Researcher: Here is the target, a 2Fe-2S Rieske-type ferredoxin from Methanocella: MVYTKVAKTADIQPGTIKGFVIDGKKIAVANVDGQFFSIEDSCPHQKQPLSQGMMMGNVVMCLYHGYRVDLTTGESLNTANERVKTYPAKVEGDDILIDV

And here is the starting nanobody: QVQLQESGGGLVQPGGSLRLSCAASGLTISSYVMGWFRQAPGKEREFVAMIIILFDVTDYADSVKGRFTISRDNGKNTVYLQMDSLKPEDTAVYYCAAVRLTRGNLYYPSTYDSWGQGTQVTVSS

This is the structural model for those sequences.
Amino acid sequence: MVYTKVAKTADIQPGTIKGFVIDGKKIAVANVDGQFFSIEDSCPHQKQPLSQGMMMGNVVMCLYHGYRVDLTTGESLNTANERVKTYPAKVEGDDILIDV
Amino acid sequence: QVQLQESGGGLVQPGGSLRLSCAASGLTISSYVMGWFRQAPGKEREFVAMIIILFDVTDYADSVKGRFTISRDNGKNTVYLQMDSLKPEDTAVYYCAAVRLTRGNLYYPSTYDSWGQGTQVTVSS
Repeated sequence: MVYTKVAKTADIQPGTIKGFVIDGKKIAVANVDGQFFSIEDSCPHQKQPLSQGMMMGNVVMCLYHGYRVDLTTGESLNTANERVKTYPAKVEGDDILIDV
Repeated sequence: QVQLQESGGGLVQPGGSLRLSCAASGLTISSYVMGWFRQAPGKEREFVAMIIILFDVTDYADSVKGRFTISRDNGKNTVYLQMDSLKPEDTAVYYCAAVRLTRGNLYYPSTYDSWGQGTQVTVSS
């Protein structure tokens, strides 16, 4: 178990997403209706940061080409059988922890 | 100057249909996210539907999925909300909203910076 604290729960409000760099990896952490999910913060198309995109419920969309990812599963909504890497996330007290 | 003008509201019986229109001026809808929100008496303004015209992406609130359809006519600079199988719970003022494609949450009214004046939809027997 290699959980790293990345933020306080209050730092990522419901319906928002933030980018972090942890151990050299670009990670996006989203608050989806009070639950936290983390994914690789890189759109497979052109490597644009997903953390700078638009949220639609549990989906984030890259602003450059409209690439959409389900934040809860990492699955692409644009390309069958394609996914963005996900990282386990949990909350302990007021801390958001991610297993990078 | 951006203006959004809704039309097409009215009184309809349960199970009926209405088509709302939102005519835009001062912006070109093809470069925008266009949304429909509604506000019932005593409640907060809530998300109904949106379209990201550049990518032809649509989404709907769970309460209206399968009954409402958002569409557009870029030549008329207009978006539409076709409302079928209407229920008394759909009674509200319906608002058109617009925002440029940018960072934000499209389900939140605060993300949108341009708003129409609203059109009343009343569903009752």

How does it sit?

Modeller: All structures and binding effects here are computational predictions, not measurements. Numbering runs sequentially along each chain, not by an antibody scheme. The binder's CDR3 lies along the target's strand from Met54 to Met56, with Gly104 and Leu106 hydrogen-bonding backbone to backbone with target Met55. Binder Arg103, Asn105 and Tyr108 bond to the backbone of target Ile17, Gly15 and Pro14, respectively. CDR2 covers the target's Met56, Met61, His65, Gly66 and Arg68, while CDR1's Val33 touches target Met54.

Researcher: Is Y107E a gain or a loss for binding?

Modeller: A predicted loss. The binder's tyrosine covers target Met56 and Gly57, whereas glutamate keeps only Met56, and the bonds to target Pro14 and Gly15 disappear. A charge probably suits this nonpolar patch poorly.

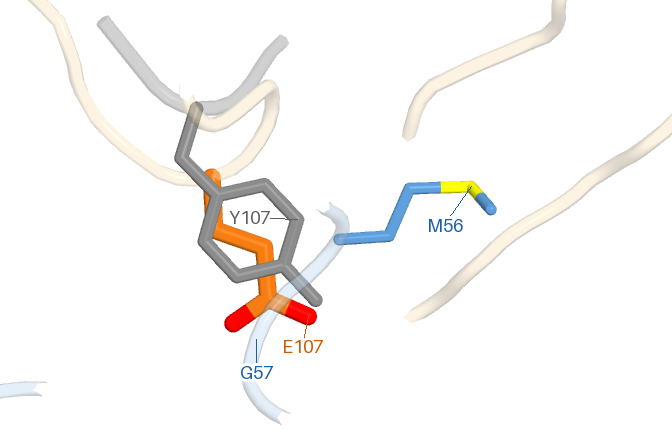
Y107E beside target Met56 and Gly57, with the old side chain gray, the new one orange and target residues blue. Throughout, dashed lines are the polar contacts of just the one model drawn; the text goes by what most predictions agree on, which may be fewer bonds.

Researcher: Would I regret ordering D59L/L106F?

Modeller: Probably; predicted binding gets much worse. Binder Asp59 only grazes target Met56, while Leu106 rests against target Met54 and Met56. The variant has no reliable placement, and this round cannot separate the mutations.

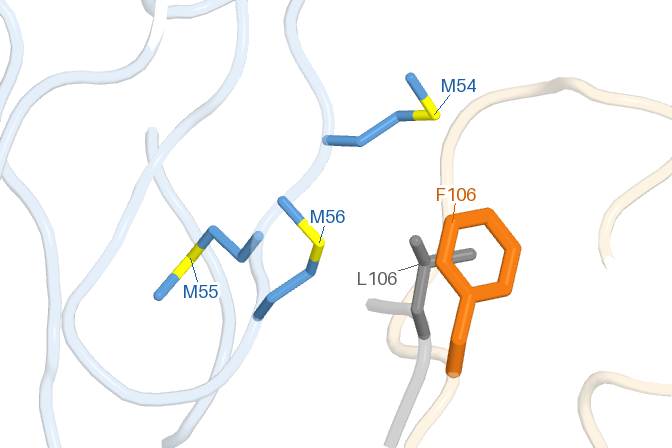
L106F with target Met54, Met55 and Met56.

Researcher: Summarise what G104E/Y108S does to binding.

Modeller: Reduced binding is predicted. Both backbone bonds to target Met55 go, and Ser108 loses the tyrosine's bond to target Pro14. Strand pairing may need glycine's flexibility, though either mutation could be responsible.

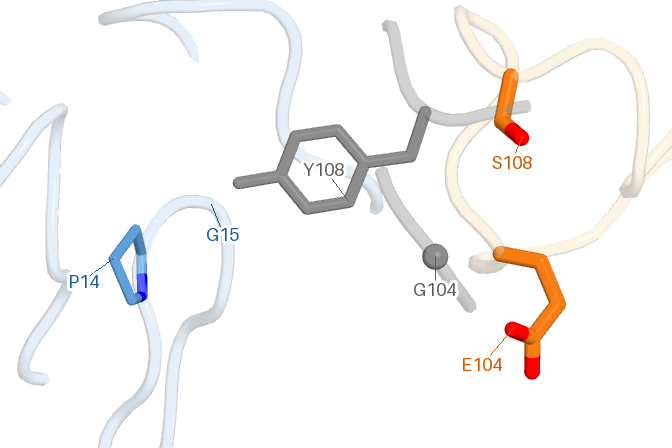
G104E/Y108S with target Pro14 and Gly15.

Researcher: Does T102G help or hurt?

Modeller: Seemingly neither; a predicted wash, so the starting design remains the current lead. Threonine and glycine both merely brush target Met54 and Leu63, suggesting this side chain contributes little.

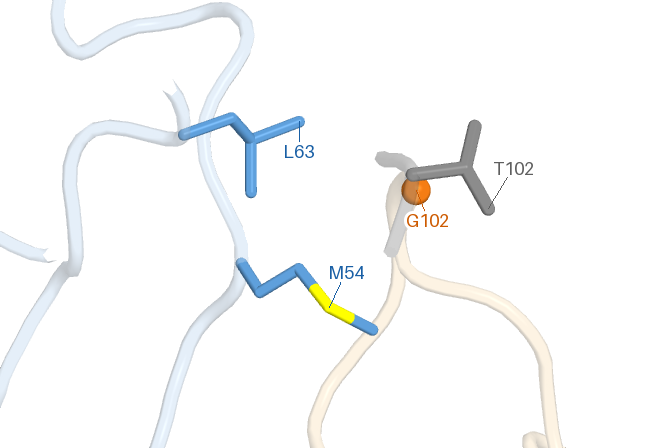
T102G near target Met54 and Leu63.

Researcher: Is L106F alone an order I'd regret?

Modeller: Probably; modelled binding falls sharply, again without a dependable pose. This mutation is enough to account for the earlier pair's result. Leucine's place against target Met54 and Met56 may be too tight for a ring.

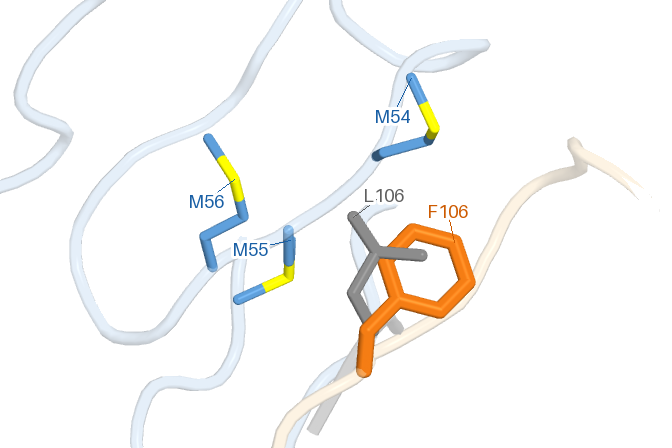
L106F alone, with target Met54, Met55 and Met56.

Researcher: What is the binding consequence of R103K?

Modeller: Enhanced binding, by prediction, making this the current lead. Lysine keeps arginine's bond to target Ile17 and its contact with Gln52, and adds a bond to the backbone of target Ser51. Its compact charged tip probably fits among the backbone carbonyls better.

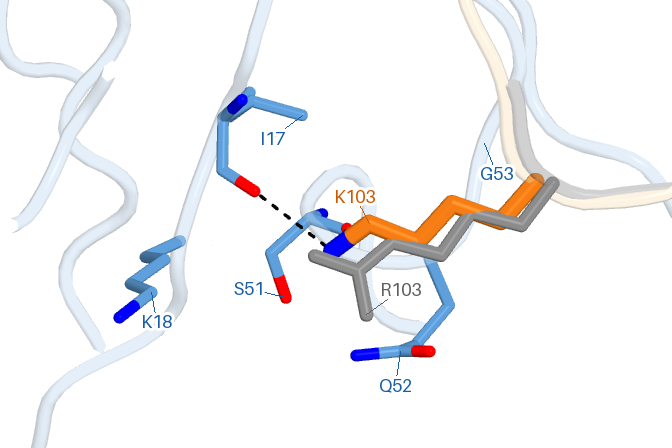
R103K with target Ile17, Lys18, Ser51, Gln52 and Gly53.

Researcher: On that lead, is T102W/L106N a gain or a loss?

Modeller: A large predicted loss, with no trustworthy pose. Binder position 102 goes from a light touch to a bulky ring, and polar asparagine replaces the leucine against the target's methionines. Either could be disruptive.

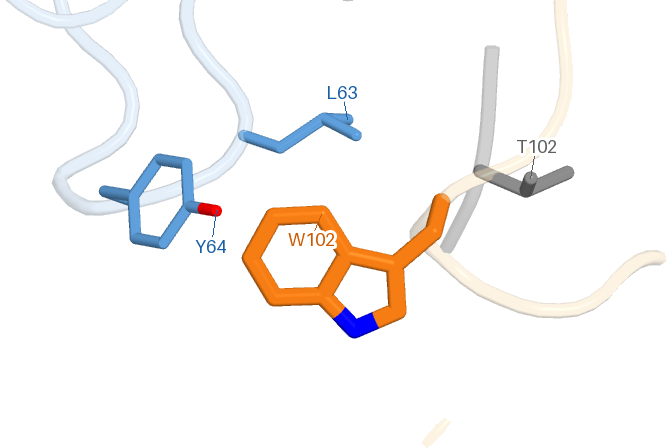
T102W near target Leu63 and Tyr64, with the variant overlaid on the earlier design's pose.

Researcher: Would I regret Y107I?

Modeller: Probably; predicted binding gets worse. Isoleucine still touches target Met56 and Gly57, but binder Asn105 and Tyr108 trade their bonds to target Gly15 and Pro14 for others. Tyrosine's shape may help position the loop, which hydrophobicity alone does not.

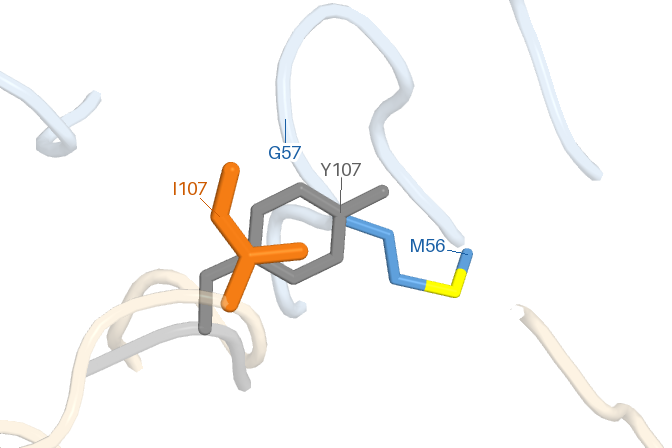
Y107I against target Met56 and Gly57.

Researcher: Sum up F55L/L106Y for binding.

Modeller: Greatly reduced, in the prediction, and the binder finds no convincing position. In the current lead, Phe55 spans target Met61 and Leu63 through Gly66. Shrinking it may matter, but so may another ring replacing binder Leu106.

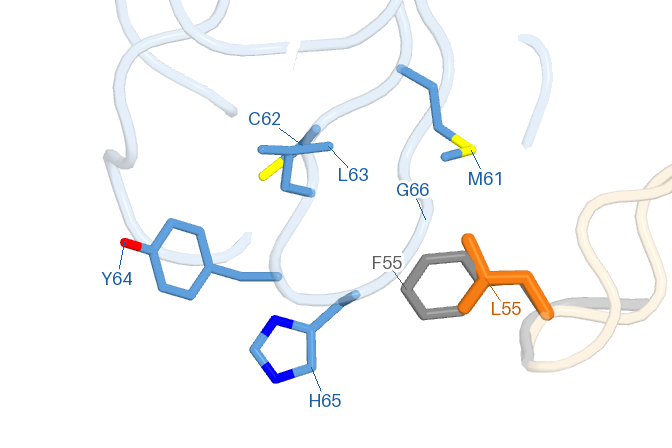
F55L with target Met61 through Gly66, with the variant overlaid on the earlier design's pose.

Researcher: Gain or loss for V57M?

Modeller: A large computed loss. The binder's valine touches target Arg68; methionine also reaches Met56 and Met61. However, the bonds to target Ile17 and Gly15 vanish, as does binder Val33's contact with target Met54. The longer chain may nudge the binder out of place.

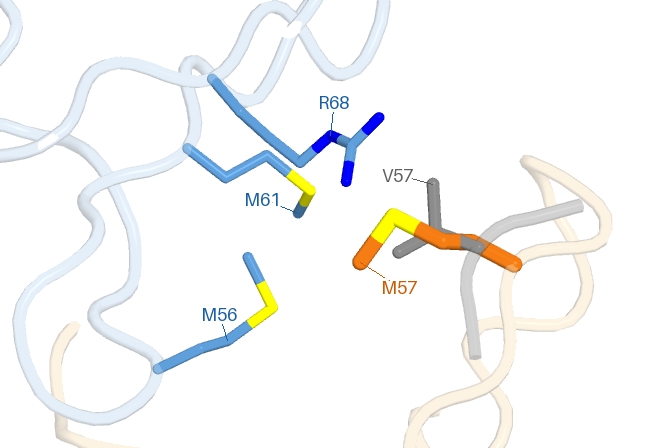
V57M with target Met56, Met61 and Arg68.

Researcher: Would I regret ordering L101M/Y108W?

Modeller: No, predicted binding improves, and this becomes the current lead. Binder Met101 touches target Leu63 as well as Met54, where the previous lead's leucine reaches only Met54. Trp108 gives up the bond to target Pro14 but extends from Gly15 onto Thr16. Broader coverage may help, though neither mutation can be credited alone.

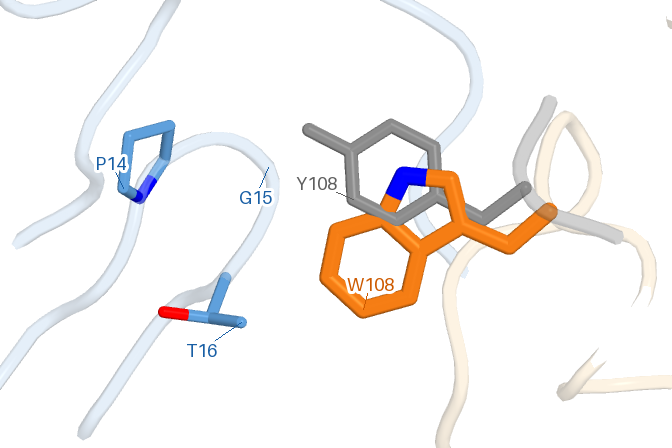
Y108W with target Pro14, Gly15 and Thr16.

Researcher: How would you summarise I52F?

Modeller: Reduced binding is expected. Phenylalanine adds target Met54 to isoleucine's contact with Met61, but binder Phe55 loses target Met61, and Lys103 loses its backbone bonds. The ring probably crowds the site.

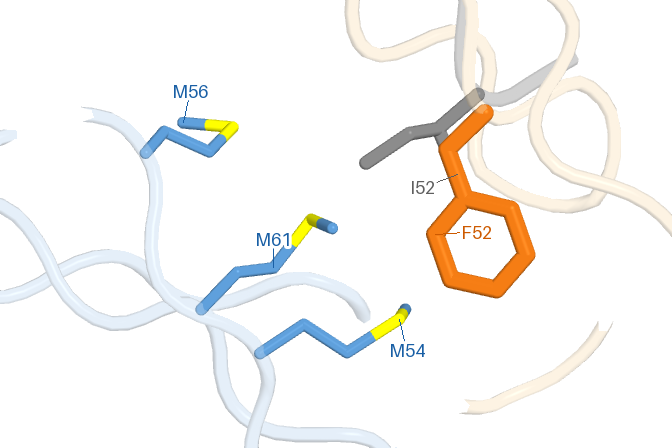
I52F with target Met54, Met56 and Met61.

Researcher: Is K103R/Y107V a gain or a loss?

Modeller: A heavy predicted loss. The restored arginine bonds to target Gln52 instead of the Ile17 and Ser51 backbone. Valine leaves target Met56 and hardly reaches Gly57. Both changes fit earlier preferences, but their shares are unknown.

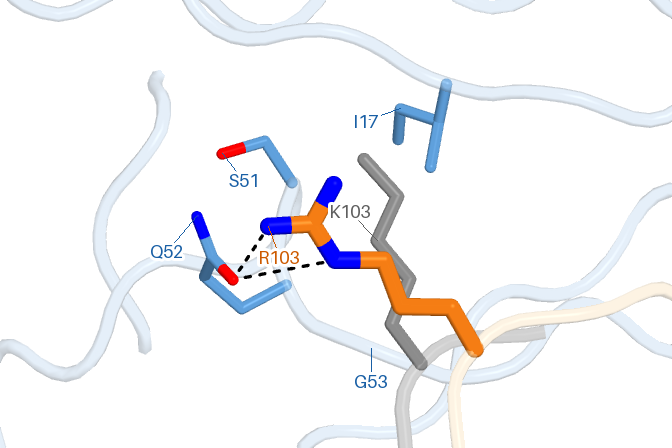
K103R with target Ile17, Ser51, Gln52 and Gly53.

Researcher: Would I regret F55L by itself?

Modeller: Probably; modelled binding gets far worse. Leucine touches target Met61 and Leu63 but abandons His65 and Gly66, and the bonds to target Ser51 and Gly15 also go. That target loop seems to need a broad, flat ring.

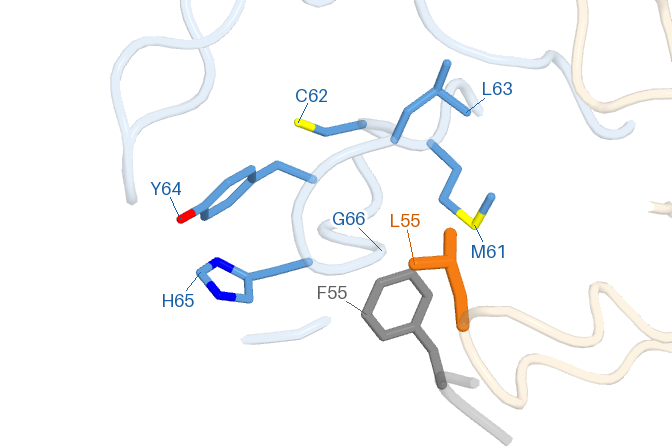
F55L with target Met61 through Gly66.

Researcher: Summarise the effect of M101V/G104H.

Modeller: Greatly reduced predicted binding, with no credible pose. Valine shortens the side chain reaching target Met54 and Leu63, and histidine adds bulk where glycine pairs with target Met55. Glycine may matter, but again it does not change alone.

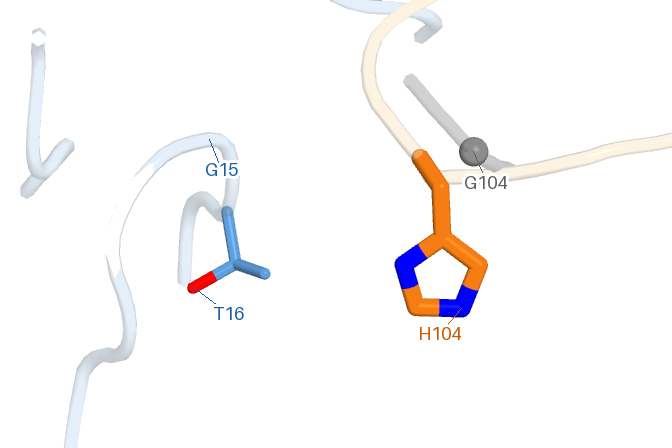
G104H near target Gly15 and Thr16.

Researcher: Does N105W gain or lose binding?

Modeller: It loses a great deal, as modelled. Tryptophan lies against target Gly15, Met55 and Gly57 but forfeits asparagine's bond to the Gly15 backbone, and binder Trp108 slips off target Thr16. A small polar group appears to fit better.

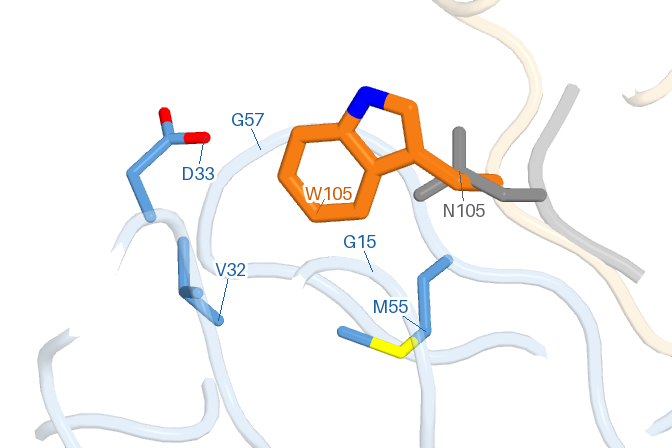
N105W with target Gly15, Val32, Asp33, Met55 and Gly57.

Researcher: Is V33E something I'd regret?

Modeller: Probably; expected binding is much worse. Glutamate still touches target Met54, but binder Met101 loses that contact and Lys103 loses its backbone bonds. Placing a charge against methionine is likely costly.

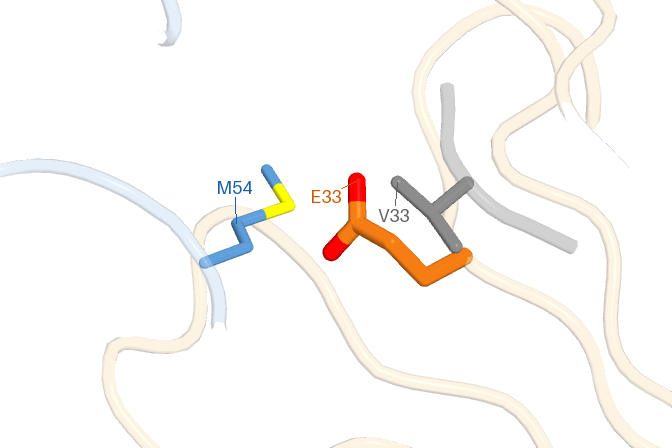
V33E against target Met54.

Researcher: What does V99G mean for binding?

Modeller: Enhanced predicted binding, so it becomes the current lead. Neither valine nor glycine steadily touches the target. Binder Phe55 gains target Tyr64 and binder Val57 gains target Met56, while binder Met101 leaves target Met54. CDR3 may settle differently, but the contacts don't clearly explain the gain.

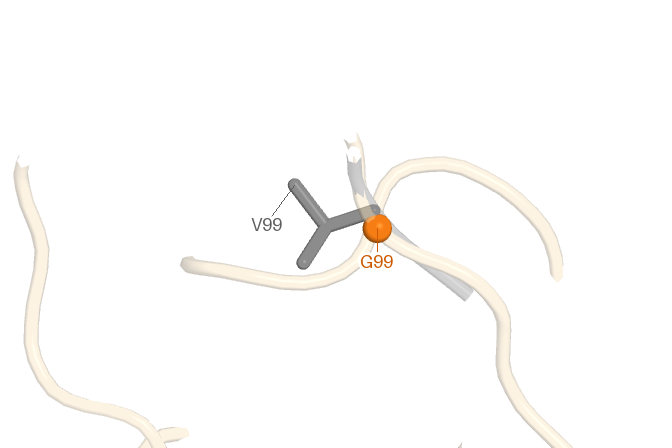
V99G, with no target residue close enough to be drawn.

Researcher: Which design is best overall?

Modeller: The one carrying V99G/L101M/R103K/Y108W. Its predicted binding is far better than the starting design's, and its modelled interface is confident. Its sequence is: QVQLQESGGGLVQPGGSLRLSCAASGLTISSYVMGWFRQAPGKEREFVAMIIILFDVTDYADSVKGRFTISRDNGKNTVYLQMDSLKPEDTAVYYCAAGRMTKGNLYWPSTYDSWGQGTQVTVSS

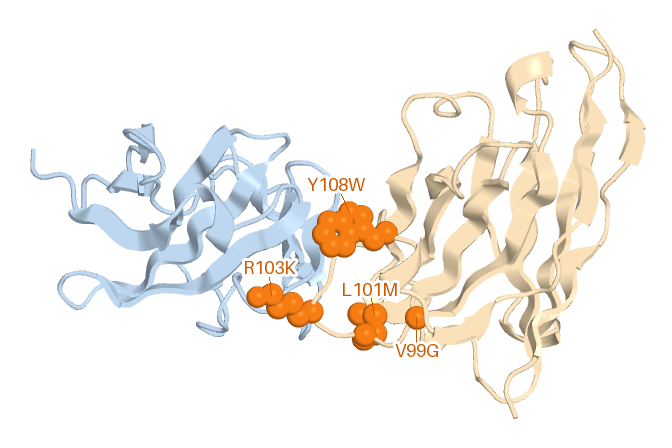
The final complex, target pale blue and binder pale orange, with side chains that differ from the start as orange spheres.

Researcher: What does this target want from a binder?

Modeller: The predictions favor close-fitting nonpolar side chains over the target's Met54, Met56 and Met61, surrounded by hydrogen bonds to its backbone. In the binder, that means Gly104 and Leu106 pairing with target Met55, Lys103 bonding to target Ile17 and Ser51, and Asn105 bonding to target Gly15. Aromatic rings suit binder position 55, over the target's His65 loop, and position 107, over target Met56 and Gly57. Binder Val33, Ile52 and Val57 are best kept compact and nonpolar. Met101 and Trp108 are favored as a pair, and Gly99 seems to help indirectly.

The predictions disfavor acidic residues at binder positions 33 and 107, extra bulk at 52, 57, 105 and 106, and removing the rings at 55 and 107. Added contact is a poor trade here when it costs the hydrogen bonds to the target's backbone.